Side-chain substitutions in a minibinder against bacterial MutT

The target was a bacterial protein annotated as DNA mismatch repair protein MutT. Its site combined strands, loops and part of a helix, with aromatic and other nonpolar side chains lying among charged, mostly acidic ones.

Target sequence: MTTSTKRDRFKLSLSIFLFLIKGRKIVVLKRGNTGWLDGFYSVPAGALDGNETLSEAVCREAKEEVAVSVNPKDVKLVHTMHCLTEGSEWIGAFFVTKKWKGKPKLNEPEKHEEVKWNSIDSLPEDMIPYVKQALESYSNGIAYSEYGWKE

Starting binder, 90 residues: MTEEERKRRKRLVRLAKRTLEEAEETKDKQFKDTRNKVAVKFAREIIEIDGGPNSIENKVIDAIVEANKDDLSGMTKALMAMVEYLAKKN

Co-folded model of the target and the binder:
């Protein structure tokens, strides 16, 4: 029990998020039937599945959730967030793209109730707080922030 | 009220109650505030099914929101009472 030949390292889960932007508007989704934060607005997002790059993961989620095809070379990491949300510690990686094929639409009705365009300048008051913070940070040119570490 | 509306209403009541329970439990002020706002939206959807947007119940929600705008926990408790009222309404 006493020794290991390999250093044990702290591990964090990572979620990727995609800002699909056209002019001053962004695609948002309303969560439903997921059991957590149902009724909140978010953006296309998901956990990293492993054996994929972050840019591949974010494009995969865009296809799954809103039926758009995004080339990984057309996404850009614009914000990284170290999150502690109600006891859960994780990293959020937020990407932006302005280039895709297809029209954003509800593609996972079992997990989302709505997909719509929303003004970046007037975000929904019922948007997930850390997503709202990330978008505001991106808009202000801030590359890194922390959520939930300070009361 | 159609059977579809009745099922949707039952789901909205369940969601509003869960959302407010989570708002009561959380220590994260931003999440508490946002959960309260989501619960208000669920409550207004219930009211819309019941009789439309100009009902007295919407005015009660307006009053709750104004009276508790600076008191997140008071907001949660007042909204819980309102949702219980809506849940018991025929």

At the outset, the binder's second helix made most of the contacts, lying against target Leu37, Gly39, Phe40, Pro129 and their neighbours. The first helix and the connecting loop supplied the rest. All structures and outcomes here were computed, so each verdict reflects a predicted interface and not a laboratory measurement.

1. Glutamate in place of Gln30 was predicted to bind about as well as the starting design. Both side chains, in the second helix, rested against target Pro129. Glutamate added a hydrogen bond to target Tyr147, but binder Asp28 stopped packing against that ring, suggesting an even trade. The starting design remained the current lead.

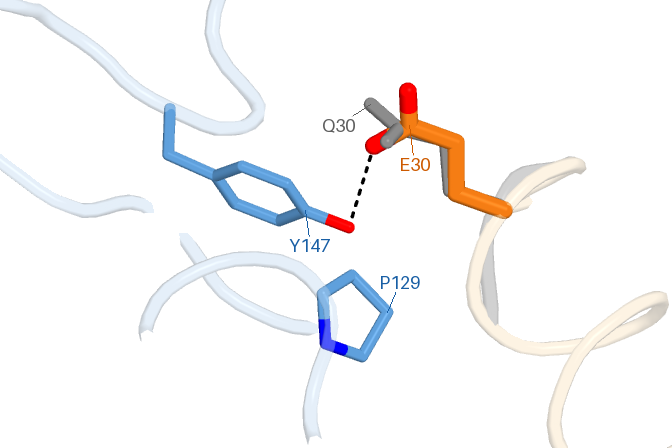
Glutamate (new, orange) in place of Gln30 (old, gray), with target Pro129 and Tyr147 in blue. Throughout, dashed lines are the polar contacts of just the one model drawn; the text goes by what most predictions agree on, which may be fewer bonds.

2. For tyrosine in place of Arg18, the predicted change in binding was a large decrease. This first-helix arginine had only grazed target Gly35 and Asp38, yet the variant could not be placed reliably and was dropped. A flexible, positive side chain may suit the nearby aspartate better than a rigid, neutral ring.

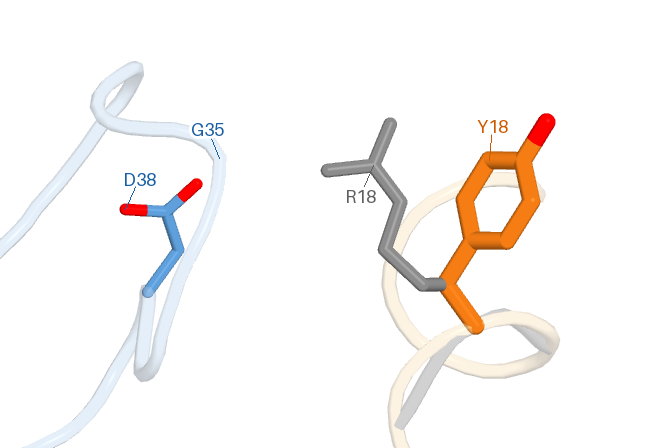
Tyrosine in place of Arg18, laid onto the earlier design's pose, with target Gly35 and Asp38.

3. In the modelled complex, lysines in place of Glu21 and Glu22 gave more favorable binding than the current lead. Neither first-helix position held a steady target contact before or after. Elsewhere, binder Arg11 settled against target Asn33, and binder Thr26 lost its hydrogen bond to target Glu86. These shifts hardly explain the gain, though added positive charge may have complemented the acidic site. Both lysines were carried forward.

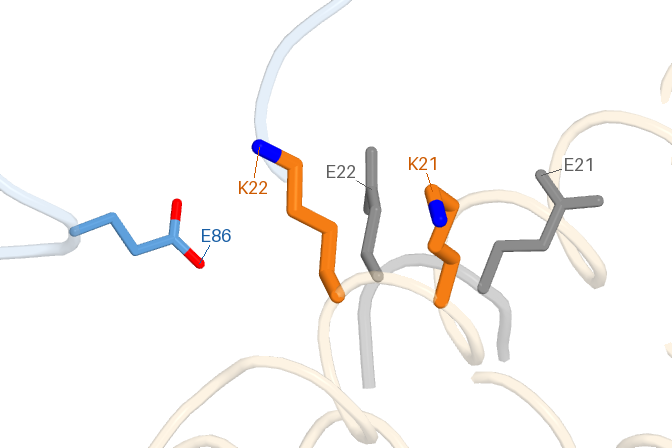
Lysines in place of Glu21 and Glu22, with target Glu86.

4. Tyrosine in place of Arg35 was predicted to bind more tightly than the current lead. Arginine, in the second helix, had lain against target Phe40 and formed a salt bridge with target Glu86. Tyrosine kept the former contact, hydrogen-bonded to the glutamate and also reached target Leu37. Broader nonpolar packing apparently outweighed the loss of binder Arg11's contact with target Asn33 and of a salt bridge between binder Lys37 and target Glu125. This design became the current lead.

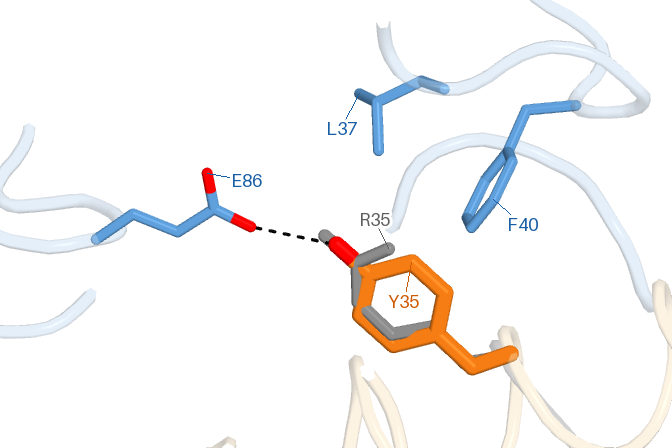
Tyrosine in place of Arg35, with target Leu37, Phe40 and Glu86.

5. With alanine in place of Val38, computed binding fell steeply. Valine, in the second helix, had covered target Gly39 and Phe40, and without it no dependable binding arrangement emerged. Glycine leaves room for a partner's side chain, and alanine was probably too short to fill it. Valine stayed.

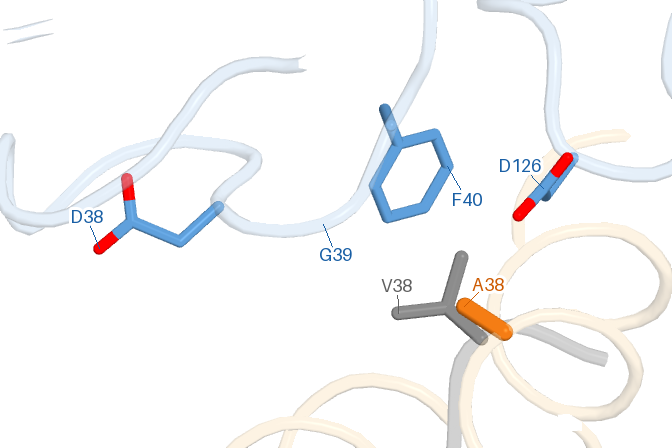
Alanine in place of Val38, with target Asp38, Gly39, Phe40 and Asp126.

6. The design with tyrosine in place of Phe31 and methionine in place of Glu45 was modelled as binding far less favorably than the current lead. Within the second helix, the new ring still met target Pro129, Tyr130 and Tyr147, but exchanged target Leu37 and Phe40 for the more polar Thr85 and Glu86. Methionine forfeited a salt bridge with target Lys30 and found no lasting partner. Either loss could have been responsible, and neither substitution was kept.

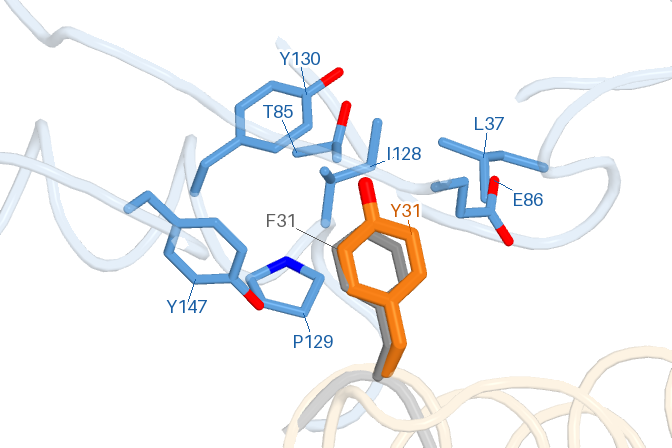
Tyrosine in place of Phe31, with target residues including Leu37, Thr85, Glu86 and Tyr130.

7. Glutamine in place of Lys37, with isoleucine in place of Val38, was predicted to bind much more loosely and was set aside. Both second-helix positions kept their partners: target Glu125 for the first, target Gly39 and Phe40 for the second. Isoleucine even reached target Asp126, so the contacts did not explain the decline. Crowding and the loss of positive charge were both possible causes.

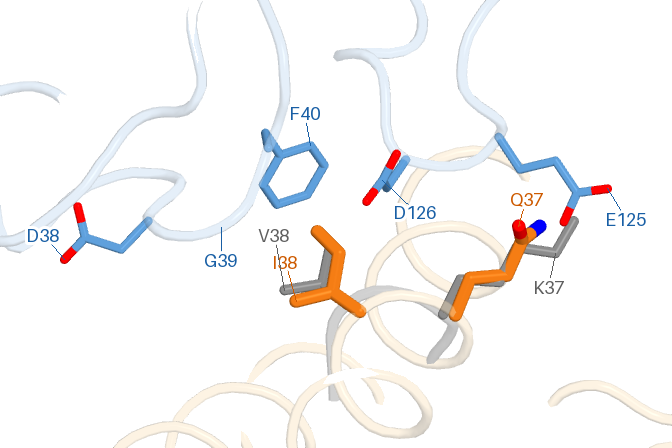
Glutamine in place of Lys37 and isoleucine in place of Val38, with target Gly39, Phe40, Glu125 and Asp126.

8. The computed effect of glutamate in place of Thr34 was a large loss of binding. Threonine, in the second helix, had fitted against target Phe40 and Asp126, whereas the variant's position was uncertain. A longer, negative side chain probably fitted poorly beside a ring and another carboxylate. The current lead stood.

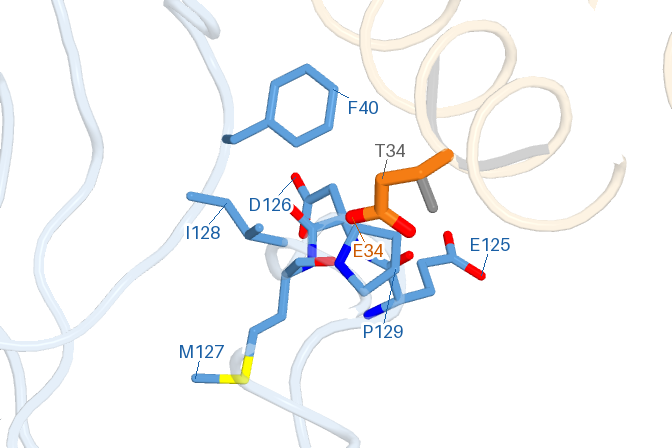
Glutamate in place of Thr34, laid onto the earlier design's pose, with target Phe40, Asp126 and Pro129.

9. In the modelled complex, lysine in place of Arg18 and proline in place of Lys37 made binding far less favorable. In the current lead, Arg18 formed a salt bridge with target Asp38, and Lys37 leaned on target Glu125. The variant had no trustworthy placement and was discarded. Proline, lacking a backbone amide hydrogen, may have disrupted the second helix, but its effect could not be separated from the lysine's.

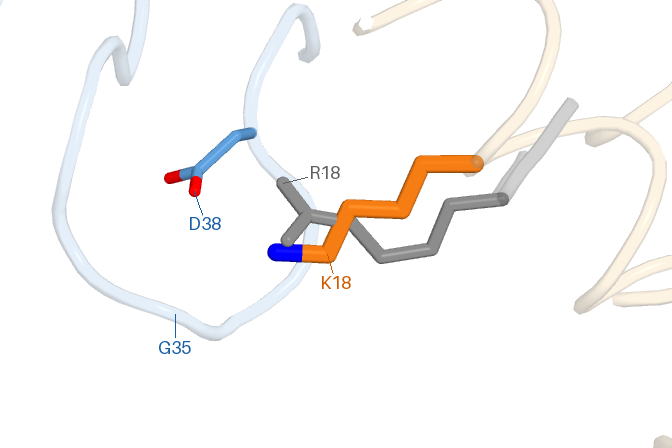
Lysine in place of Arg18, with target Gly35 and Asp38.

10. Tyrosine in place of Thr34 was expected to bind far more weakly than the current lead. Threonine's fit against target Phe40 and Asp126 gave way to a poorly defined complex. Since a neutral ring fared badly, as glutamate had, limited space seemed a better explanation than charge alone. Threonine was retained.

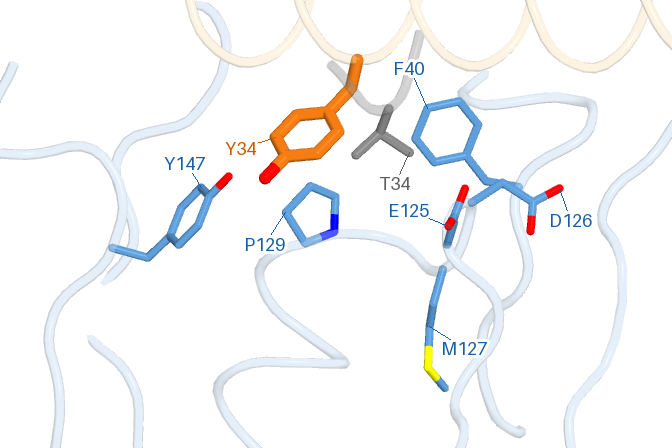
Tyrosine in place of Thr34, with target Phe40, Asp126, Pro129 and Tyr147.

11. For glutamate in place of Arg11 and lysine in place of Asp28, predicted binding dropped sharply. First-helix Arg11 had formed a salt bridge with target Glu113, while Asp28, in the loop, had packed against and hydrogen-bonded to target Tyr147. With both charges reversed, no convincing complex emerged, and the pair was rejected. Repulsion from the target glutamate, loss of the loop's hydrogen bond, or both may have contributed.

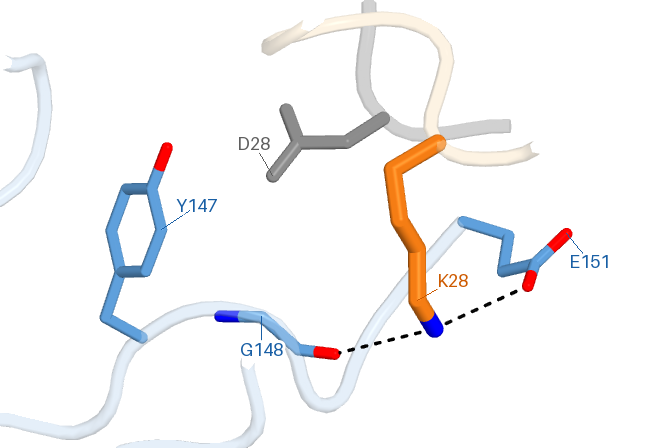
Lysine in place of Asp28, with target Tyr147, Gly148 and Glu151.

12. Modelled with the target, the design with leucine in place of Phe31 bound less favorably than the current lead. Leucine still touched target Phe40 and Pro129 and picked up target Glu86, but no longer reached target Leu37, Tyr130 or Tyr147. Spanning this patch seemed to take a broad, nonpolar ring, and phenylalanine stayed.

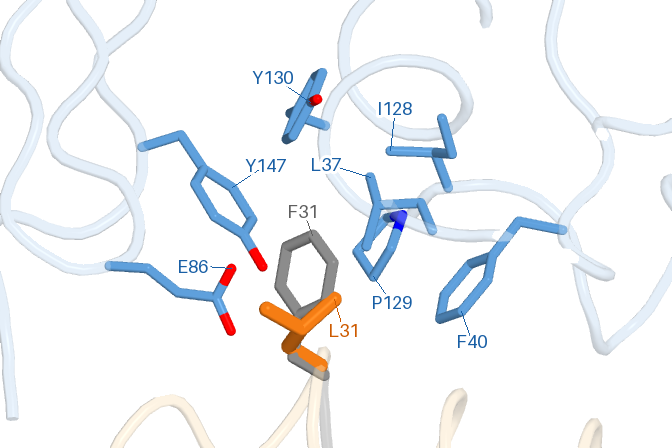
Leucine in place of Phe31, with target Leu37, Phe40, Pro129, Tyr130 and Tyr147.

13. Valine in place of Tyr35, with tyrosine in place of Phe42, was predicted to loosen binding greatly. In the second helix, Tyr35 had engaged target Leu37, Phe40 and Glu86, and Phe42 had lain over target Gly39. The variant could not be positioned with confidence and was dropped. Valine lacks tyrosine's reach and hydroxyl, although the hydroxyl added at binder position 42 could also have interfered.

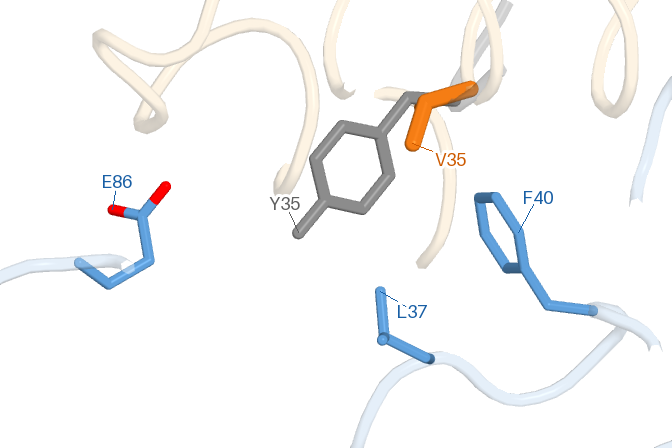
Valine in place of Tyr35, with target Leu37, Phe40 and Glu86.

14. The predicted change for arginine in place of Lys37 and glutamate in place of Phe42 was a decrease in binding. Arginine added a salt bridge to its packing on target Glu125, but glutamate lost touch with target Gly39. Binder Phe31 shifted from target Phe40 to target Thr85 and Glu86, binder Thr26 replaced Tyr35 in hydrogen-bonding to that glutamate, and binder Glu45 lost its salt bridge with target Lys30. The new ion pair apparently could not offset this rearrangement, and the current lead stood.

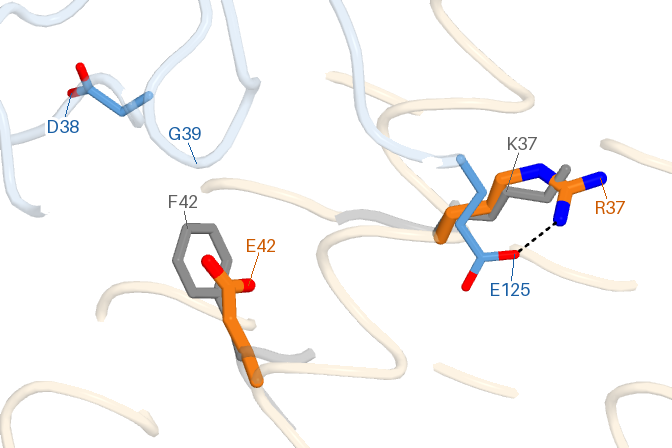
Arginine in place of Lys37 and glutamate in place of Phe42, with target Asp38, Gly39 and Glu125.

15. In the modelled complex, valine in place of Thr34 gave about the same binding as the current lead. Valine kept the packing against target Phe40 and Asp126 and added target Pro129. Binder Arg11 gained a hydrogen bond to target Asn33, while binder Glu45 lost its pairing with target Lys30. A small, branched shape thus seemed to matter more than threonine's hydroxyl. The substitution was not adopted.

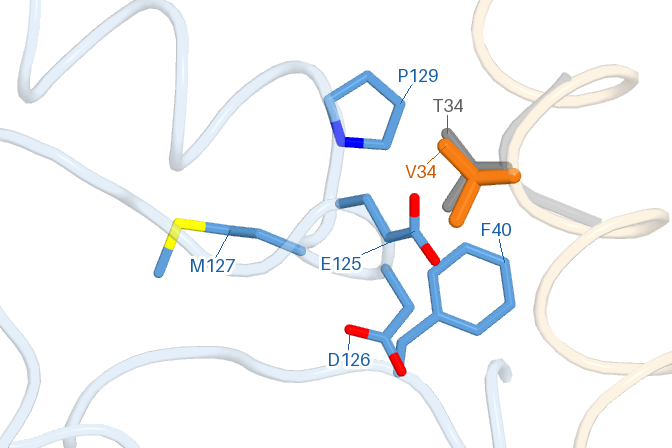
Valine in place of Thr34, with target Phe40, Asp126 and Pro129.

The best design overall was design 4, with lysines in place of Glu21 and Glu22 and tyrosine in place of Arg35. Its interface was modelled with confidence, and its predicted binding was far better than the starting design's.

Final binder: MTEEERKRRKRLVRLAKRTLKKAEETKDKQFKDTYNKVAVKFAREIIEIDGGPNSIENKVIDAIVEANKDDLSGMTKALMAMVEYLAKKN

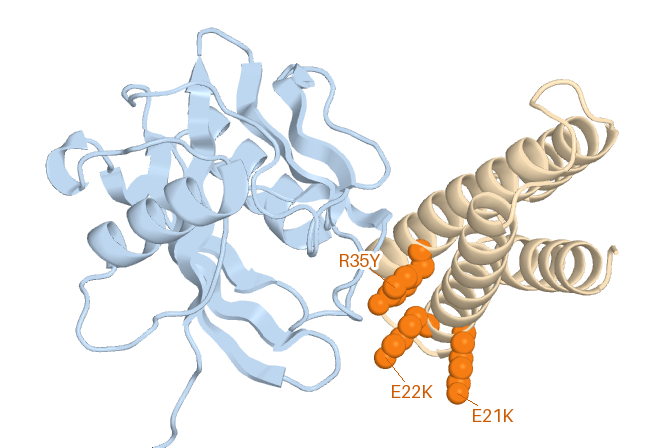
The final complex, with the target pale blue, the binder pale orange and the substituted Lys21, Lys22 and Tyr35 as orange spheres.

The predictions favored a binder whose second helix fitted closely around target Phe40. On the binder, this meant phenylalanine at 31 to span the aromatic patch, compact threonine or valine at 34, tyrosine at 35 to combine packing with a hydrogen bond, and valine at 38 over target Gly39. Binder Phe42 covered the same glycine, though it was never changed alone.

Around that core, the predictions favored complementary charge: binder Arg11, Arg18, Lys37 and Lys41 faced target Glu113, Asp38, Glu125 and Asp126, respectively, and the lysines at 21 and 22 helped as a pair. Binder Glu45 met target Lys30, and binder Asp28 held target Tyr147, but most of these polar contributions were not isolated. The clearest things to avoid were long or bulky side chains at binder position 34, smaller ones at 31 or 38, and tyrosine at 18. Paired substitutions also cautioned against proline in the second helix and charge reversals at polar contacts.